# Nanobody variants against a DUF3892 domain-containing protein from Paenibacillaceae

Target sequence: MIRIFRSTDQLEAIEFADTDAVTIQQIIKFTGKGVTLDYDADGSDRVGIKKDAKSVVLANLGQFIYKTSSNELGVCDYEYLASSC

Starting nanobody binder, numbered sequentially along the chain: DVQLVESGGGLVNPGGSLRLSCAASGRHASVKSIGWFRQAPGKEREFVVAIKLNGDTHDAVSLEGRFTISRDNAKNTVYLQINSLRPEDTAVYYCASRKWIYDGYPFYENDVDYWGQGTLVTVSS

Structure prediction before any mutation:
């Protein structure tokens, strides 16, 4: 689900809430990029977003993928978005 | 890792039909793109058809709509229906998948990360 936070700069962000098909489709639409599903050593799910041919942005379950006004992608926790924006 | 197992190949007369199956297993296999390629004797492997996560399909224009792909999400299985078979359809048919999940992008062979073993379709001449 895409969410808007208030700050000195307006950011759009989407939560990597689960690995359901709808969630993955929404992340693809939001980023406009290819995504992959991976896992860390603990077996926890992780999504990779193909920023460009050599760069991947990684998000763990529960993190947010955000997009700046210049269309740069980043990842952060909800608390950071809620408190810093 | 995704594992892909094809089945359903065989010998068929021209004008006949076959239904191929690709059973996918492994972590997150249900959200991966699945496509079919084929390789006729002495030829390069070529794209046939793919199905996106949203259910939309894309096929090679040269196949004239004779190839239909569908997905059974409950069984994590993709089906390839081949109708009006011609001798030039004789090939080993491969199920294919890739690590990267795209919307709208063509399914290029160089992007494939996971291949099945293949199933042979022979159309009598």
């Amino acid at each position: 689900m895409i969410r808007i936070f208030r700050s000195t700069d307006q950011l759009e962000a989407i939560e990597f809430a689960d690995t359901d098909a709808v969630t993955i489709q929404q992340i693809i639409k939001f980023t406009g990029k290819g995504v992959t599903l991976d896992y860390d050593a603990d077996g926890s799910d992780r999504v990779g977003i193909k920023k460009d041919a050599k760069s991947v942005v990684l998000a763990n379950l529960g993190q947010f993928i955000y997009k700046t006004s210049s269309n740069e992608l980043g990842v952060c926790d909800y608390e950071y978005l809620a408190s810093s924006c | 890792d995704v594992q892909l197992v094809e089945s359903g190949g065989g010998l068929v007369n021209p004008g006949g039909s076959l239904r191929l199956s690709c059973a996918a297993s492994g972590r997150h296999a249900s959200v991966k793109s699945i496509g079919w390629f084929r390789q006729a004797p002495g030829k390069e492997r070529e794209f046939v058809v793919a199905i996106k996560l949203n259910g939309d399909t894309h096929d090679a224009v040269s196949l004239e709509g004779r190839f239909t792909i569908s997905r059974d999400n409950a069984k994590n299985t993709v089906y390839l229906q081949i109708n009006s078979l011609r001798p030039e359809d004789t090939a080993v048919y491969y199920c294919a998948s890739r690590k990267w999940i795209y919307d709208g992008y063509p399914f290029y062979e160089n992007d494939v990360d996971y291949w099945g073993q293949g199933t042979l379709v022979t159309v009598s001449s």

All structures and binding outcomes described here were computed rather than measured.

## p.Val31Gly and p.Ile101Arg

With p.Val31Gly and p.Ile101Arg, predicted binding came out far weaker than for the starting design, which remained the running best. Binder Val31 (CDR1) had rested against the target's helical Ala21. Binder Ile101 (CDR3) had contacted target Ile28 and Val35, pairing with the Val35 backbone. The variant could not be placed reliably. Removing one hydrophobic side chain and giving the other a charge probably suited this nonpolar surface poorly.

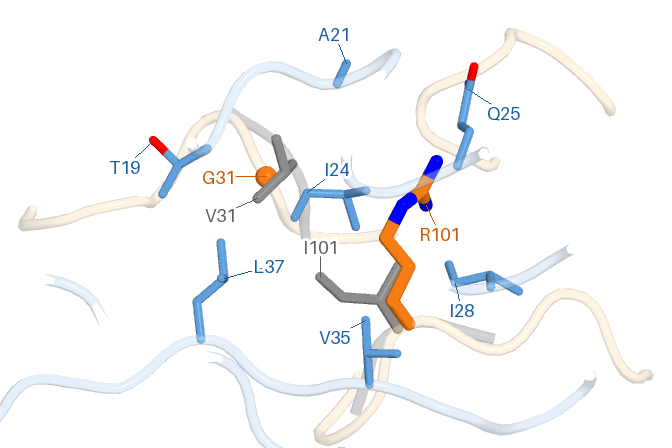
The p.Val31Gly and p.Ile101Arg variant laid onto the earlier pose near target Ala21, Ile28 and Val35, with old side chains gray, new ones orange and target residues blue. In every panel, a dashed line is a polar contact in that particular model; the text follows the consensus of the predictions, so the two can differ.

## p.Tyr102Leu and p.Asp103Thr

Introducing p.Tyr102Leu and p.Asp103Thr resulted in a large predicted loss of binding, and neither was kept. These CDR3 residues had lain against target Gly34 and Ile28, respectively. No dependable binding geometry emerged, and the two effects could not be separated.

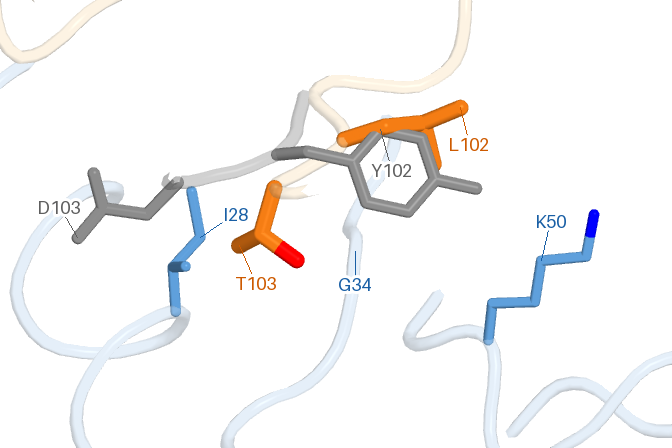
The p.Tyr102Leu and p.Asp103Thr sites with target Ile28, Gly34 and Lys50.

## p.Lys52Leu, p.Lys99Arg and p.Asn110Gly

When p.Lys52Leu, p.Lys99Arg and p.Asn110Gly were introduced, predicted binding improved, and this variant became the running best. Binder Arg99 (CDR3) kept the main-chain hydrogen bond that lysine had made to target Thr36. Positions 52 (CDR2) and 110 (CDR3) had no persistent target contact before or after, so the contacts left the gain unexplained.

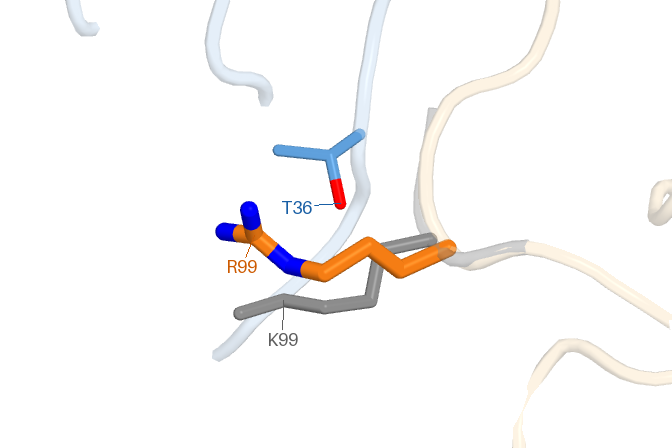
The p.Lys99Arg site with target Thr36.

## p.Val31Gln

In this binder, p.Val31Gln sharply reduced predicted binding and was discarded. Valine had contacted target Ala21, whereas the glutamine variant had no trustworthy pose. A longer, polar side chain presumably fitted badly against this hydrophobic part of the helix.

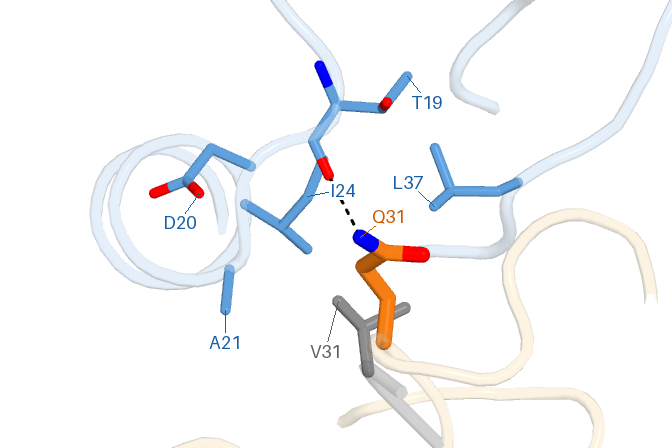
The p.Val31Gln site with target Thr19, Ala21, Ile24 and Leu37.

## p.Pro106Gly

The p.Pro106Gly variant was compared with the running best, and its predicted binding was judged far worse, so proline stayed. Neither residue made lasting contact with the target. Proline restricts the backbone while glycine frees it, so the mutation may have loosened the CDR3 conformation that presented the contacting residues.

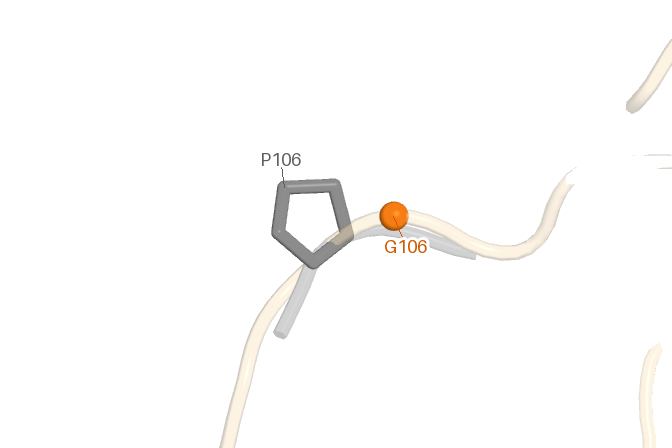
The p.Pro106Gly site, with no target residue close enough to be drawn.

## p.Tyr102Arg

The binder bearing p.Tyr102Arg was predicted to engage the target far less tightly than the running best, and was set aside. Tyrosine had covered target Gly34, but the arginine variant could not be docked convincingly. Glycine leaves the backbone exposed, and a flat ring may have suited that surface particularly well.

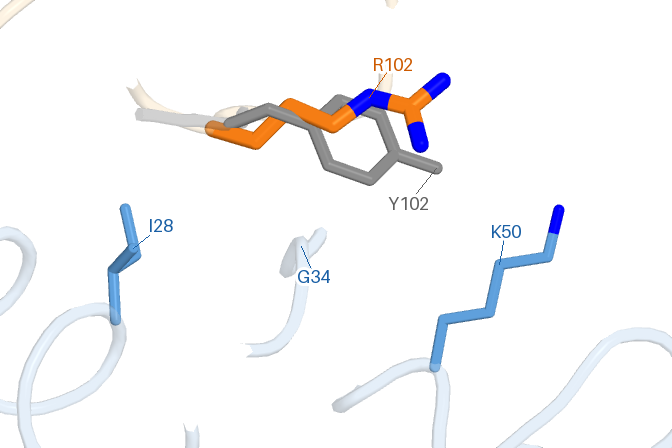
The p.Tyr102Arg site with target Ile28, Gly34 and Lys50.

## p.Leu53Phe

With p.Leu53Phe, predicted binding came out weaker, and leucine was retained. Binder Leu53 (CDR2) had sat against target Ala21, Ile24 and Gln25, with a main-chain hydrogen bond to Gln25. Phenylalanine kept the packing and reached target Ile28, but the hydrogen bond disappeared, as did binder Asp103's contact with Ile28. Binder His28 gained contact with target Tyr39. The larger ring possibly disturbed the fit along the helix.

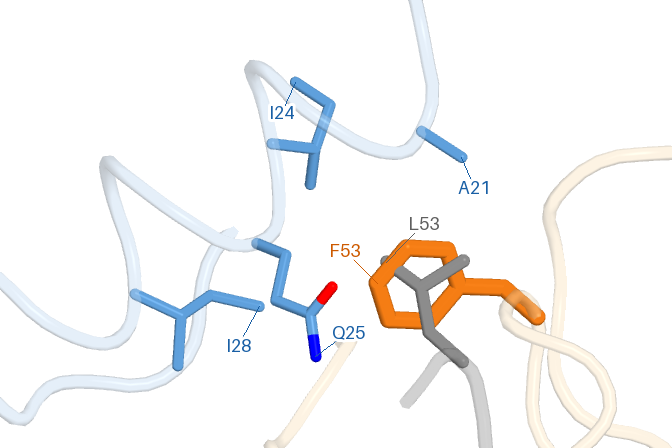
The p.Leu53Phe site with target Ala21, Ile24, Gln25 and Ile28.

## p.Asn54Asp, p.Arg99Tyr and p.Tyr102Lys

Combining p.Asn54Asp, p.Arg99Tyr and p.Tyr102Lys produced a predicted loss of binding, leaving the running best unchanged. Binder Asp54 (CDR2) hydrogen-bonded to target Gln25, which asparagine had only grazed. Binder Tyr99 kept the main-chain bond to target Thr36, leaned against that residue and added a hydrogen bond to target Asp38. Binder Lys102 still contacted target Gly34. Losing the ring at 102, or binder Leu53's bond to Gln25, which also vanished, may have outweighed these additions.

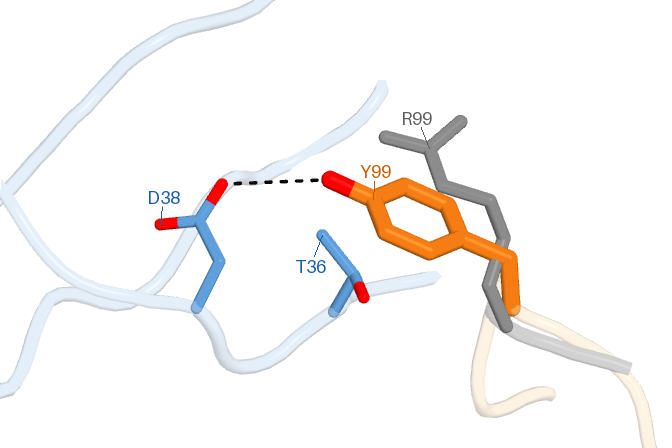
The p.Arg99Tyr site with target Thr36 and Asp38.

## p.Arg27Tyr, p.Leu53Phe and p.Asp103Trp

When p.Arg27Tyr, p.Leu53Phe and p.Asp103Trp were introduced, predicted binding declined, and none was kept. Binder Tyr27 (CDR1) still contacted target Tyr39 but lacked arginine's salt bridge to target Asp45 and hydrogen bond to the Gly43 backbone. Binder Phe53 retained only target Ile24, and binder Val31 left target Ala21. Binder Trp103 reached target Gln25 as well as Ile28, but the added aromatic bulk apparently did not make up for the losses.

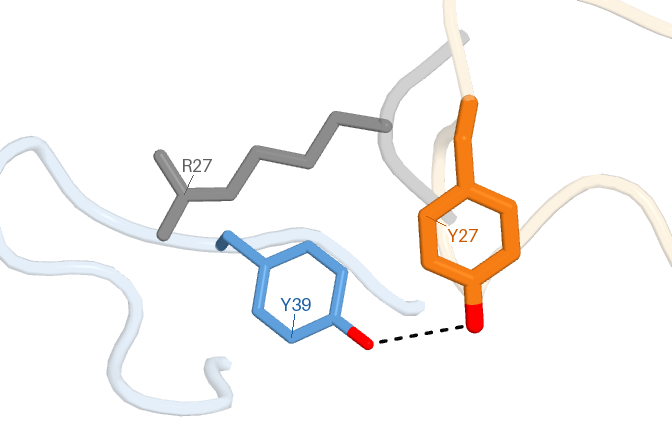
The p.Arg27Tyr site with target Tyr39, with the old binder laid onto the new pose.

## p.Arg27Leu, p.Leu53Ile and p.Asp103Tyr

Together, p.Arg27Leu, p.Leu53Ile and p.Asp103Tyr greatly reduced predicted binding and were discarded. The variant's placement was too uncertain to assign contacts. Leucine could not reproduce binder Arg27's salt bridge, while the other mutations reshaped side chains facing the target helix. Any of these may have contributed.

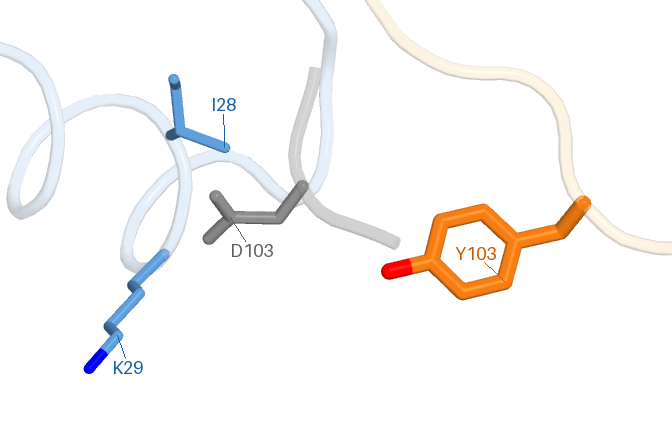
The p.Asp103Tyr site with target Ile28 and Lys29, with the variant laid onto the earlier pose.

## p.Gly104Asp and p.Asp111Glu

The variant with p.Gly104Asp and p.Asp111Glu was judged better in predicted binding and became the running best. Neither CDR3 position contacted the target consistently, before or after. Replacing glycine could have stiffened the loop, but the contacts offered no explanation and neither mutation was tested alone.

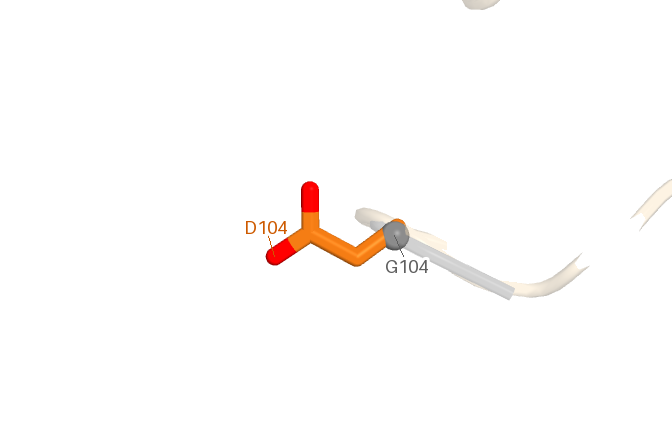
The p.Gly104Asp site, with no target residue close enough to be drawn.

## p.Trp100Glu

The binder bearing p.Trp100Glu was predicted to engage the target much less tightly, and tryptophan was retained. Binder Trp100 (CDR3) had spanned target Gly34, Val35, Thr36, Lys50 and Val56, whereas glutamate reached only Gly34. Binder Arg99 also lost its bond to target Thr36, although binder His28 gained contact with target Tyr39. The broad indole ring probably anchored CDR3 on these strands in a way that a smaller, charged group could not.

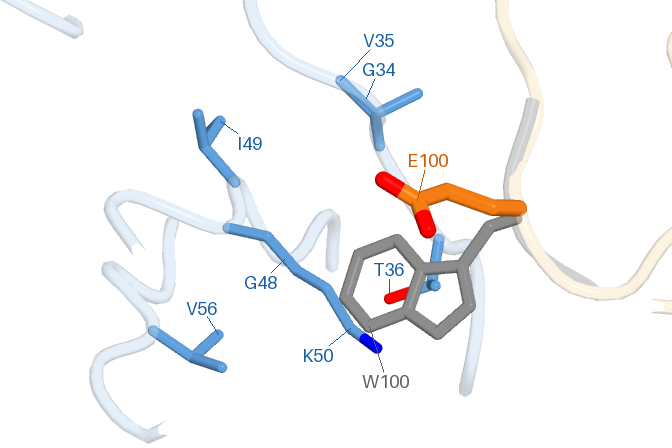
The p.Trp100Glu site with target Gly34, Val35, Thr36, Lys50 and Val56.

## p.Ser30His

With p.Ser30His, predicted binding came out stronger, and the variant became the running best. Binder Ser30 (CDR1) had made no stable contact, but histidine hydrogen-bonded to the backbone of target Thr19, in a loop. Binder His28 exchanged its contact with Thr19 for target Asp38, and binder Val31 gained target Ile24 as binder Ile101 lost it. The longer side chain's reach, and the accompanying shift in packing, plausibly explained the gain.

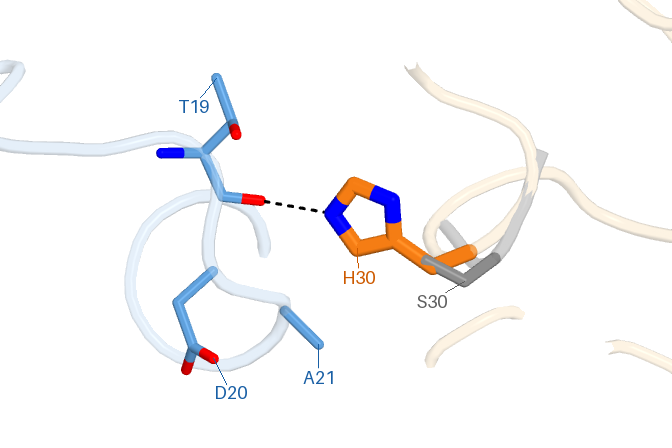
The p.Ser30His site with target Thr19, Asp20 and Ala21.

## p.Lys32Arg and p.Pro106Gly

Adding p.Lys32Arg and p.Pro106Gly led to a large predicted loss of binding, and both were dropped. Binder Lys32 (CDR1) had brushed target Thr36, whereas arginine made no regular contact. Position 106 again stayed clear of the target. Since p.Pro106Gly alone had caused a large loss earlier, it was the likelier cause.

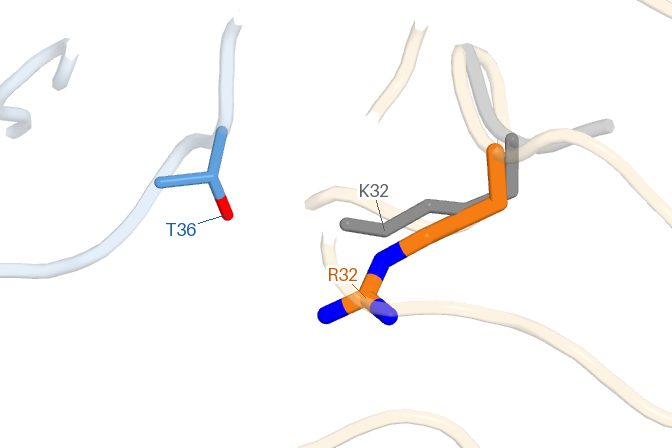
The p.Lys32Arg site with target Thr36.

## p.Lys32Arg, p.Ser33Asp and p.Tyr105Asp

When p.Lys32Arg, p.Ser33Asp and p.Tyr105Asp were introduced, predicted binding held roughly steady, and the running best stood. Binder Arg32 lightly touched target Leu37 as well as Thr36, and binder Val31 lost target Ile24. Positions 33 (CDR1) and 105 (CDR3) remained outside the interface. Arginine at 32 thus appeared tolerable, supporting the inference about proline.

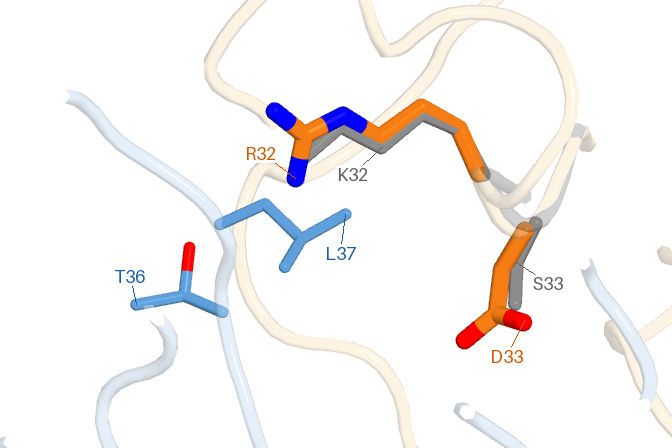
The p.Lys32Arg and p.Ser33Asp sites with target Thr36 and Leu37.

## p.Tyr105Asp

On its own, p.Tyr105Asp did not appreciably alter predicted binding and was not adopted. Neither side chain had a sustained target contact, which probably explained why an acid could replace an aromatic ring here.

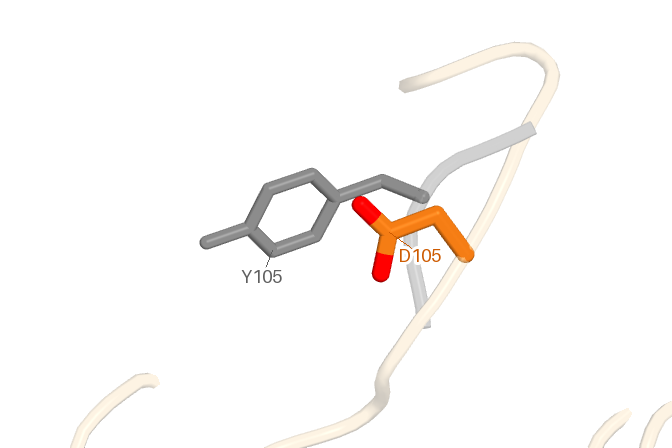
The p.Tyr105Asp site, with no target residue close enough to be drawn.

## p.Val31Ser and p.Ile101Phe

The variant with p.Val31Ser and p.Ile101Phe was judged far worse in predicted binding and was not kept. Binder Val31 had contacted target Ala21 and Ile24, and binder Ile101 target Ile28 and Val35. No reliable pose was found. Serine's polarity, phenylalanine's bulk or both may have spoiled this aliphatic packing.

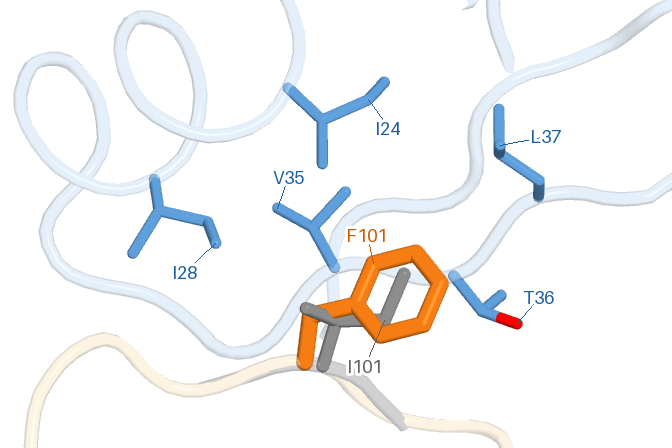
The p.Ile101Phe site with target Ile24, Ile28, Val35 and Leu37.

## Final design and target preferences

The best design carried p.Ser30His, p.Lys52Leu, p.Lys99Arg, p.Gly104Asp, p.Asn110Gly and p.Asp111Glu. Its predicted binding was far better than that of the starting design, and its interface was modelled with moderate confidence.

Final sequence: DVQLVESGGGLVNPGGSLRLSCAASGRHAHVKSIGWFRQAPGKEREFVVAILLNGDTHDAVSLEGRFTISRDNAKNTVYLQINSLRPEDTAVYYCASRRWIYDDYPFYEGEVDYWGQGTLVTVSS

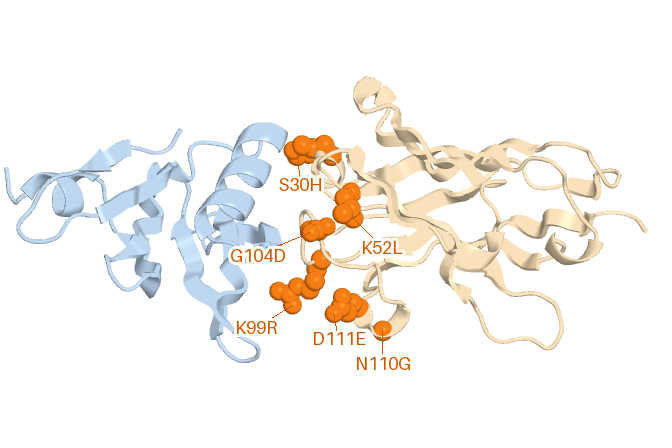
The whole final complex, with the target pale blue, the binder pale orange and side chains differing from the start as orange spheres.

Along the target's strands and adjoining Gly34, the predictions favored a broad aromatic side chain at binder position 100 and tyrosine at 102, with main-chain hydrogen bonds from binder Arg99 to target Thr36 and binder Ile101 to target Val35. Against the helix, they favored aliphatic residues of moderate size: binder Val31, Leu53 and Ile101. Ile101 and the neighboring Asp103, however, were changed only in combinations.

Polar groups completed the modelled interface. Binder Arg27 and His28 engaged target Asp45, and binder His30 bonded to the backbone of target Thr19. Both variants lacking Arg27 fared worse, though each carried other mutations.

The predictions argued against glutamine at binder position 31, phenylalanine at 53, glutamate at 100 and arginine at 102. Away from the interface, they tolerated aspartate at 105 but strongly favored proline over glycine at 106, probably to preserve the shape of CDR3.